A phenylalanine near the start of the target chain lies in a loop, where several side chains of the starting nanobody gather around its ring. The target is a TPR repeat-containing protein from Methylacidiphilum, possibly a single domain of it.

Target sequence: MGFTFSMTLNEFMDIIEKNDSPPEFLSPPLQALFFEKKGNWERAHRIVQRYEDKDCCWVHAFLHRKEGDISNSRYWYARAGKEAGEDFEAEWRSIALSLLGR

Starting nanobody: EVQLVESGGGLVQAGDSLRLSCTASGRTLSNLITAWFRQAPGKEREFVSVIAPLVGFTDYADSVRGRFSISADSAKNTVYLQMNSLKPEDTAVYYCAVLPGRVTFTPSSFDLYAHWGQGTQVTVSS

Predicted starting complex, target first:
Amino acid sequence: MGFTFSMTLNEFMDIIEKNDSPPEFLSPPLQALFFEKKGNWERAHRIVQRYEDKDCCWVHAFLHRKEGDISNSRYWYARAGKEAGEDFEAEWRSIALSLLGR
Amino acid sequence: EVQLVESGGGLVQAGDSLRLSCTASGRTLSNLITAWFRQAPGKEREFVSVIAPLVGFTDYADSVRGRFSISADSAKNTVYLQMNSLKPEDTAVYYCAVLPGRVTFTPSSFDLYAHWGQGTQVTVSS
């Protein structure tokens, strides 16, 4: 035995479905994605605006793109080293996979 | 602070079954990762089984896979280890241990677990 458990996207989505608040052990960008999936844009934004790491910048950029603040979104994508996706759902899943797999 | 109390150990014959219990106070086990470890005389603690109820994850050491089953009862704040087809090689003190939930962890790394029970003796005679 020496296998490492890593939470899958399906497991993360199940947590989102079954809980009103994110478990405390989730990192800030995962907590923000939790709230965004619940429809709570404001809570998600309040979380990521407190951090400057590239993962939080990526979620921050996604949030502004979803609300239509394109210039602000471009600023945060540049800081994250990421480009906007075409589809909101696909990008949300991509961010989640990146955070969970690493 | 969490306190863990193991129970259910005893002396049995090869082929028998036992069910161990790990009851927690101070914290809810459903939000924790709970593992069973065992230590035979003169040997190091070895991983037996793990449950992470929040994500629906369970796993077992190869030596017990198919014979042991781990489960949780959130209403009783208790994790169980059902041990079937016991062998003399299963003789050990069995400990439950917990750590906070995580998105990534290695279940067999005993150094990760912050809180341990006192242990319960299981002796399997041939």

The structures and binding effects described here may be plausible, but all are computed and none is measured. Residues are numbered sequentially along each chain, without an antibody numbering scheme, and mutations are always in the binder.

In the starting design, which is the first lead, the binder's V55, F57 and F105 surround that phenylalanine, the target's F5. The binder's V103 and F105 form backbone hydrogen bonds with the target's M7 and F5, respectively, while its L54 rests against the target's I15, P23 and F25.

## Design 1: Across the three loops

What happens with N31S in CDR1, L54A and F57Y in CDR2, and S108D in CDR3?

Result: The set is predicted to be tolerated, and the current lead stays. The shorter A54 keeps the target's F25 but loses I15 and P23, while Y57 still lies against its F5. D108 gains a hydrogen bond to the target's F3 backbone as T106 loses one to T4. Position 31 makes no lasting contact either way. Gains and losses may cancel.

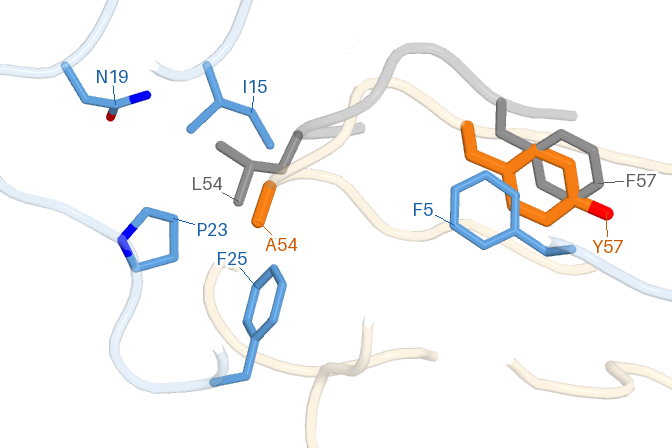
L54A and F57Y near the target's F5, I15, P23 and F25, with old side chains gray, new ones orange and target residues blue. Here and below, any dashes link polar atoms that lie close in one sampled model; the description keeps to bonds found in a majority of the models.

## Design 2: Position 104

How does T104H in CDR3 fare?

Result: It comes out level in the prediction and is not kept. Threonine only grazes the target, whereas the larger histidine reaches the target's S6, L100 and R102 and hydrogen-bonds to the backbone of the last two. These extra contacts bring no evident gain.

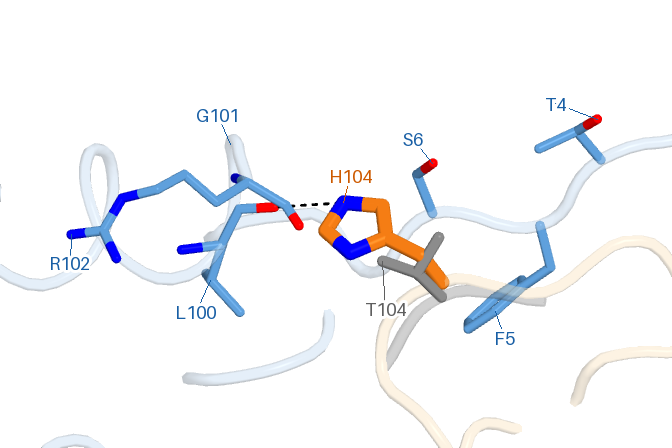
T104H beside the target's S6, L100, G101 and R102.

## Design 3: CDR2 and CDR3 together

What follows from V55F in CDR2 with G101P, T104Y and F105V in CDR3?

Result: The combination is predicted to be severely damaging, and no reliable complex emerges. It alters two of the side chains around the target's F5, enlarges position 104 and replaces a flexible glycine with proline. Any of these could contribute.

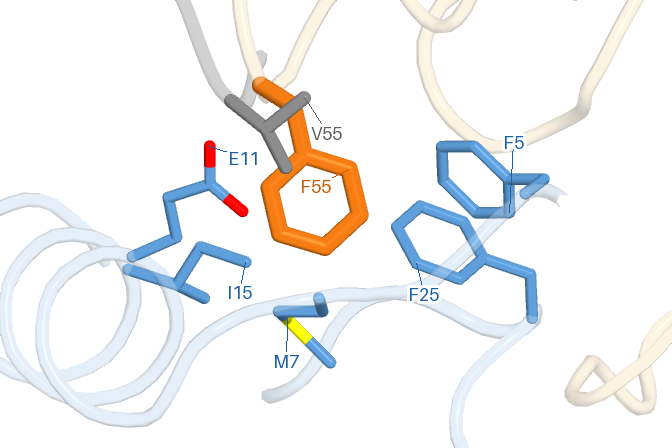
V55F near the target's F5, M7, E11, I15 and F25.

## Design 4: Position 32

What does L32Y do in CDR1?

Result: It comes out far behind in the prediction, with no dependable binding arrangement. L32 has no steady contact with the target in the current lead, so the contacts do not explain the drop.

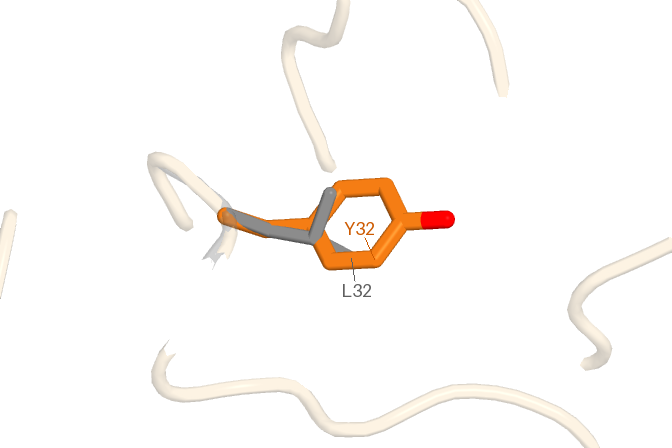
L32Y laid onto the earlier design's pose, with no target residue close enough to draw.

## Design 5: Position 102

What if R102F puts an aromatic ring in CDR3?

Result: The design is predicted to bind much more weakly, and its placement is uncertain. The binder's arginine only brushes the target's F5 and F25, so its value may lie in supporting the loop's shape.

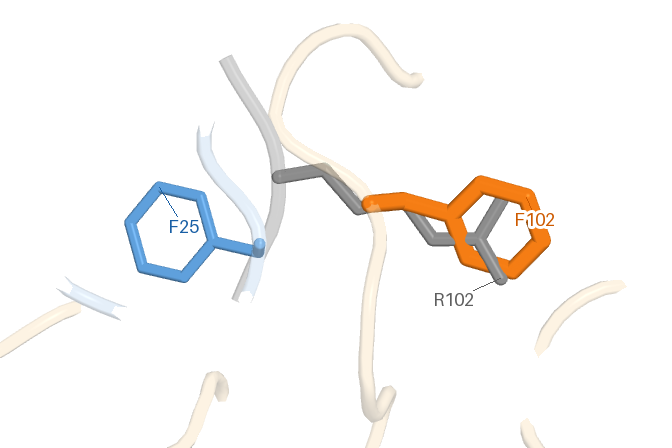
R102F laid onto the earlier design's pose, near the target's F25.

## Design 6: Position 57

What is the effect of F57R in CDR2?

Result: It is predicted to be tolerated, without displacing the current lead. Arginine's long stem preserves the contact with the target's F5, while its charged tip adds a salt bridge to E11 and a hydrogen bond to the S6 backbone. The binder's V55 shifts from F5 to E11. The cost of taking charged groups out of water may offset the new bonds.

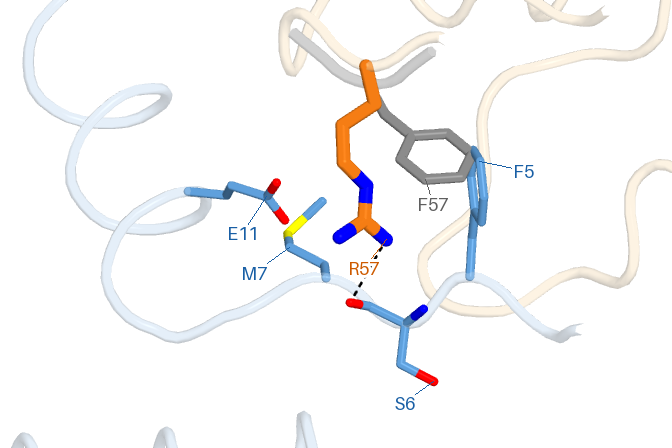
F57R with the target's F5, S6, M7 and E11.

## Design 7: Position 59

Does D59S in CDR2 make a difference?

Result: The prediction is essentially unchanged, as is the current lead. Aspartate has no steady partner, and the smaller, uncharged serine touches the target's F3, apparently too modest an addition to matter.

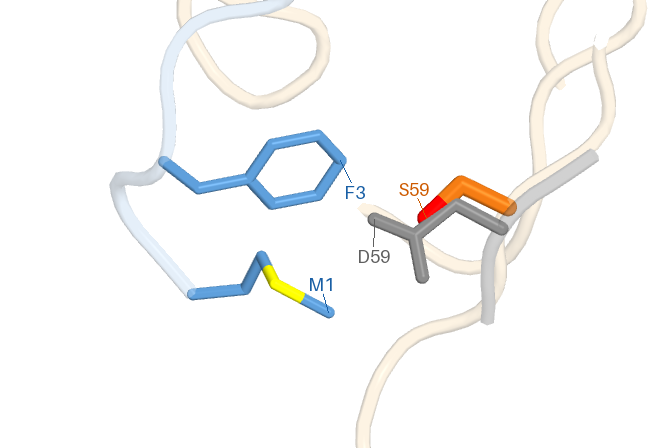
D59S near the target's M1 and F3.

## Design 8: Position 105

How does the binder respond to F105L in CDR3?

Result: The mutation is predicted to be highly damaging, leaving no trustworthy model of the complex. F105 meets the target's F5 through both side chain and backbone. Leucine is also hydrophobic, but probably cannot replace the broad, flat surface of the ring.

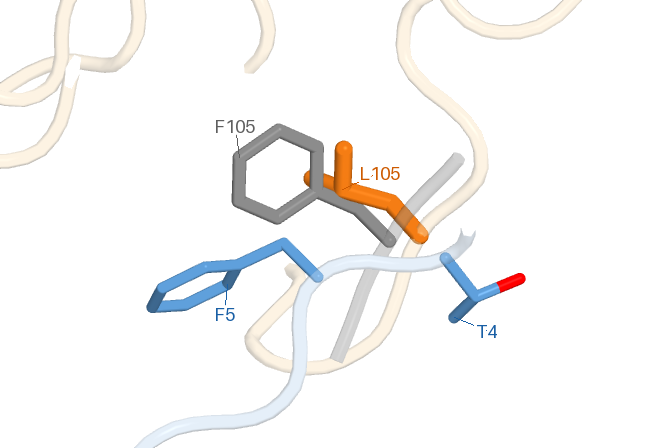
F105L laid onto the earlier design's pose, beside the target's T4 and F5.

## Design 9: Earlier mutations combined

What happens when N31S, F57R, T104H and S108D come together?

Result: The set comes out ahead in the prediction and becomes the current lead. R57 again links to the target's F5, S6 and E11. H104 hydrogen-bonds to the target's S6 and G101 backbone and lies against its R102. D108 touches the target's F3, while S31 has no steady partner. The binder's A52 also reaches F5, although V55 leaves it and T106 loses its bond to the target's T4.

F57R and T104H are each neutral alone. They may reinforce one another around the target's S6, but no single mutation can take the credit.

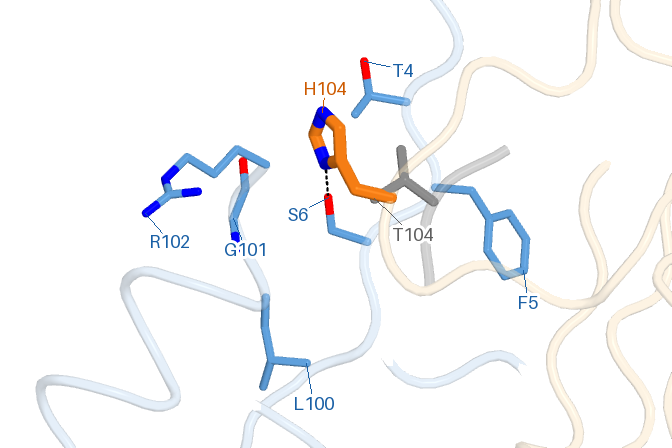
T104H among the target's F5, S6, L100, G101 and R102.

## Design 10: Changes of size and charge

What comes of D59S in CDR2 with G101A, F105K and D108Q in CDR3?

Result: The design is predicted to bind far more weakly and cannot be placed with confidence. The binder's D59 and D108 both touch the target's F3 in the current lead, and F105 rests on its F5. Swapping that ring for charged lysine is a likely cause, given design 8, but it is not isolated here.

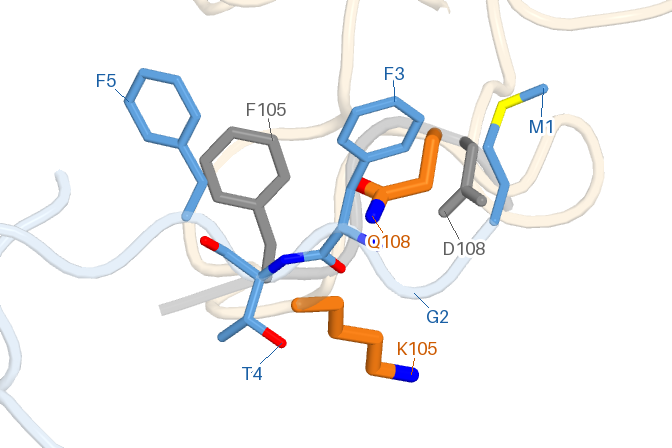
D108Q and F105K laid onto the earlier design's pose, along the target's M1 to F5.

## Design 11: Position 53

How does P53S in CDR2 compare?

Result: It is predicted to be advantageous and is carried forward. Neither residue touches the target steadily, so contacts offer no explanation. Removing proline's backbone constraint may let neighboring CDR2 residues settle more comfortably.

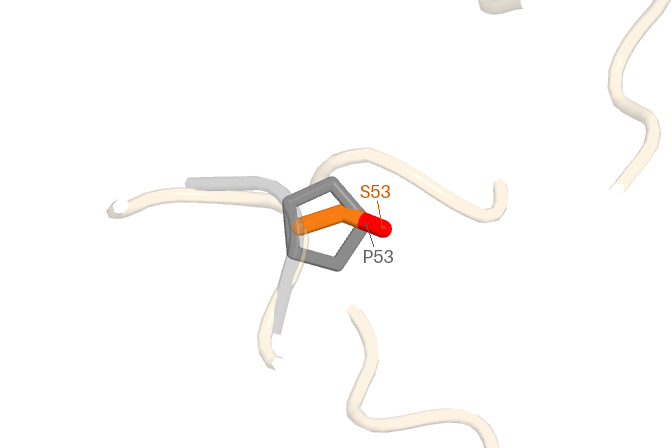
P53S, with no target residue close enough to draw.

## Design 12: Position 106

What does T106N change in CDR3?

Result: It is predicted to be tolerated, and the current lead stands. Threonine here only skims the target's F3 and T4, while asparagine rests against F3 and hydrogen-bonds to T4. The binder's P107 loses contact with the target's F5, which may balance the gain.

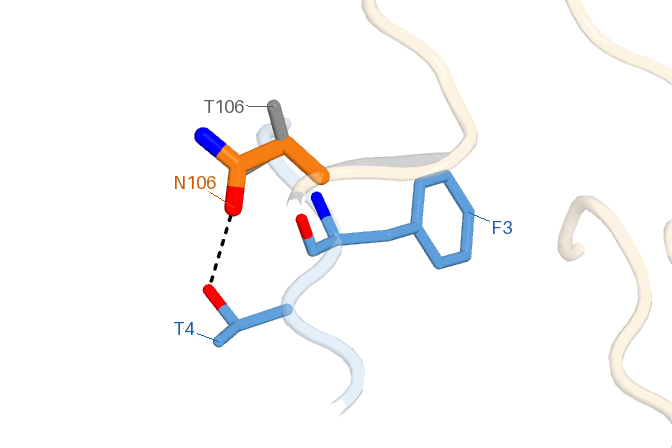
T106N beside the target's F3 and T4.

## Design 13: Position 100

What happens when P100V replaces a proline in CDR3?

Result: The design is predicted to bind more tightly and becomes the current lead. Proline has no steady contact, and valine only grazes the target's E24 and F25. The larger changes lie elsewhere: in CDR1, R27 forms a salt bridge with the target's E24, and S31 meets its P23. Meanwhile the binder's L54 leaves the target's I15, and V103 leaves its L30 and L100. The benefit probably comes from a shift in fit that engages CDR1.

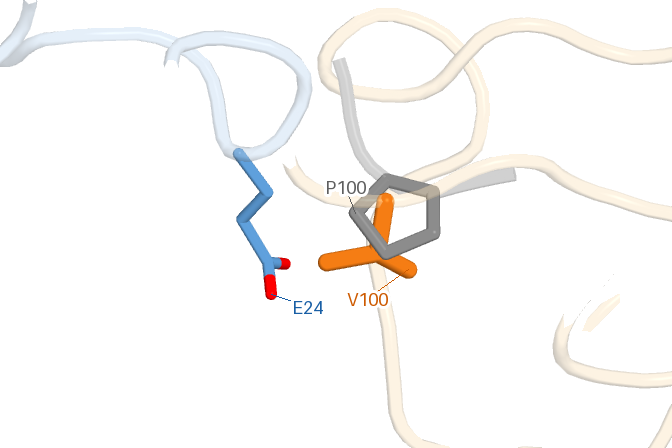
P100V near the target's E24, with the old binder laid onto the new pose.

## Design 14: Position 102 again

How does R102Y fare in CDR3?

Result: It comes out far behind in the prediction, with no convincing complex. In the current lead, the binder's R102 forms a backbone hydrogen bond with the target's F25. Tyrosine has the same backbone atoms, so, as with phenylalanine, the ring may disturb how the loop sits.

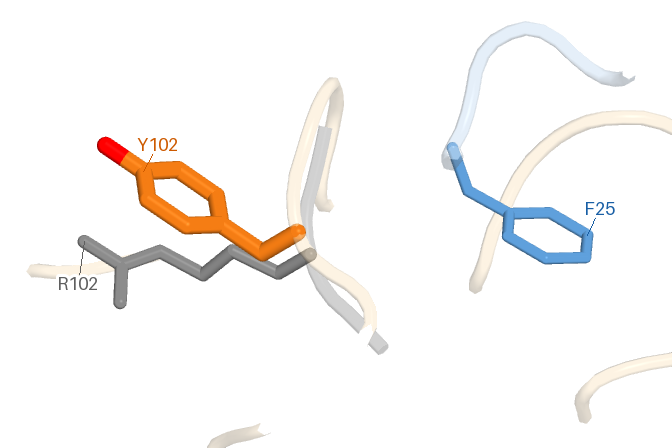
R102Y beside the target's F25.

## Design 15: Position 101

What does G101L do in CDR3?

Result: It is predicted to be damaging and is dropped. The backbone hydrogen bond to the target's E24 survives, and leucine adds contact with its S27. The contacts alone do not explain the loss, but the loop may need glycine's small size or backbone freedom.

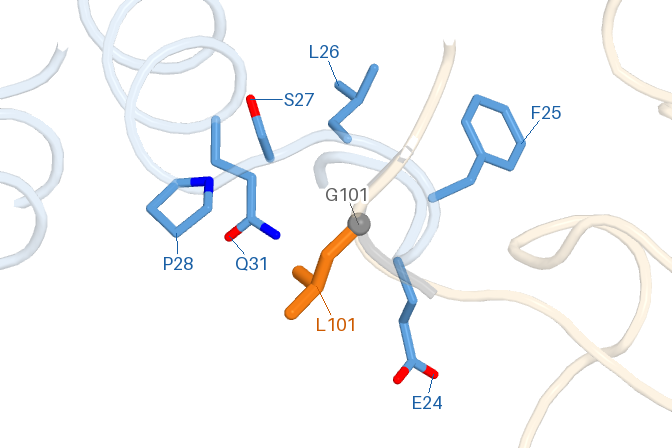
G101L beside the target's E24, F25, L26 and S27.

## Design 16: Position 32 again

What is the effect of L32Y in CDR1 of the current lead?

Result: It is predicted to be advantageous and is kept. L32 by now lies against the target's E24, and tyrosine holds that contact with a broader side chain. The binder's V55 gains the target's I15, while R27 sits less closely against E24. The same mutation is predicted to be very damaging in design 4, where position 32 has no partner, so its value seems to depend on CDR1 already meeting the target.

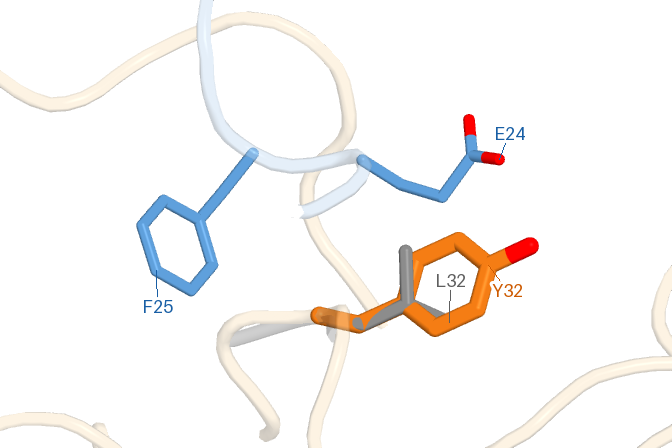
L32Y with the target's E24 and F25.

## Design 17: Position 99

Does L99M in CDR3 alter anything?

Result: It comes out about even in the prediction and is not adopted. Both hydrophobic side chains only brush the target's F25. The binder's R57 nestles closer to the target's E11, with no clear benefit.

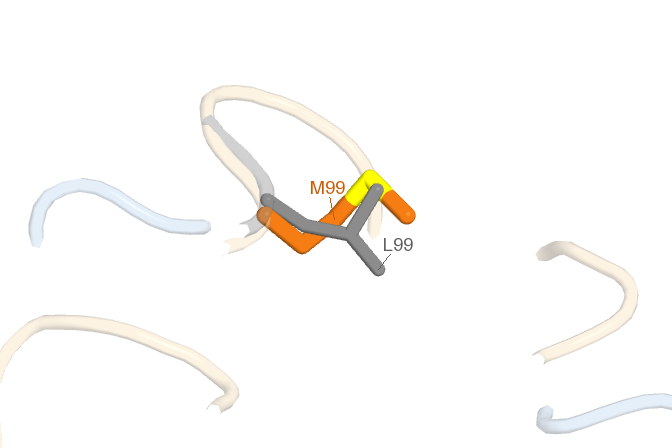
L99M, with no target residue close enough to draw.

## Design 18: CDR1 and CDR3 together

What follows from S31D and Y32L in CDR1 with G101F and F105L in CDR3?

Result: The set is predicted to be severely damaging, and the binder has no reliable position. In the current lead, S31 hydrogen-bonds to the backbone of the target's E24 and F25, and aspartate would put a negative charge beside the acidic E24. The set also reverses L32Y, adds bulk at position 101 and removes the ring facing the target's F5. The blame cannot be apportioned.

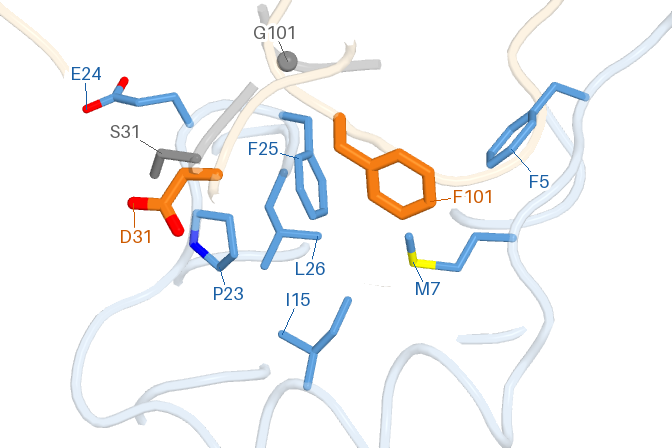
G101F and S31D laid onto the earlier design's pose, near the target's P23, E24, F25 and L26.

## Design 19: Position 105 again

How does F105V in CDR3 perform by itself?

Result: It is predicted to bind much more weakly, and the current lead stays. Valine keeps the backbone hydrogen bond with the target's F5 but loses the side-chain contact. New contacts from the binder's V55 to F5, and from V103 to the target's L26 and L30, do not compensate. Together with F105L, this suggests that the ring itself matters.

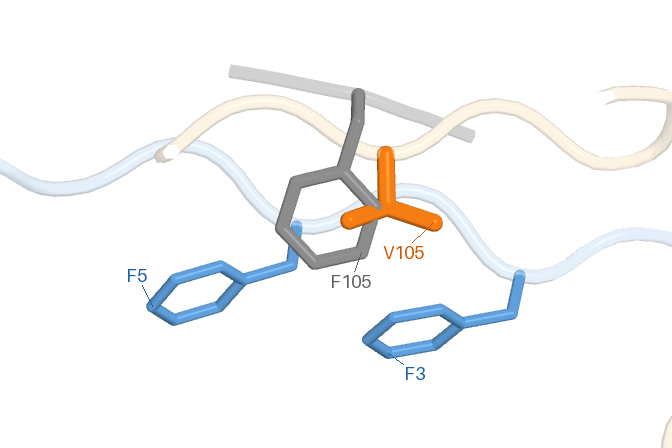
F105V beside the target's F3 and F5.

## The overall lead

Design 16 is the best overall, carrying N31S, L32Y, P53S, F57R, P100V, T104H and S108D. It comes out far ahead of the starting nanobody in the prediction, with a confidently modelled interface.

Final sequence: EVQLVESGGGLVQAGDSLRLSCTASGRTLSSYITAWFRQAPGKEREFVSVIASLVGRTDYADSVRGRFSISADSAKNTVYLQMNSLKPEDTAVYYCAVLVGRVHFTPDSFDLYAHWGQGTQVTVSS

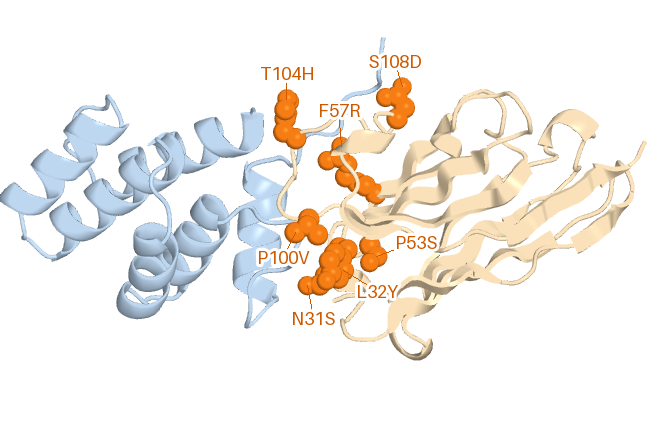
The final complex, with the target pale blue, the binder pale orange and the side chains that differ from the start as orange spheres.

## What the target asks of a binder

The predictions favor covering the target's F5 with phenylalanine at binder position 105, supported by I33, A52 and the stem of R57. Backbone hydrogen bonds from the binder's V103 and F105 hold this stretch, while T106 and P107 cover the target's F3. Arginine at 57 reaches the target's E11 and S6, and histidine at 104 bonds to its S6 and G101, although their predicted benefit appears only within a combination.

At the target's P23 to F25, the predictions favor a positive R27, a small polar S31 and, once CDR1 is engaged, an aromatic Y32, alongside backbone bonds from the binder's G101 and R102. The hydrophobic L54 and V55 cover the target's P23, F25 and I15. Serine at 53 and valine at 100 both fare better than proline, probably through loop shape.

The changes to avoid are smaller aliphatic side chains at binder position 105, aromatic rings at 102 and bulk at 101. Extra contacts alone do not assure a better prediction.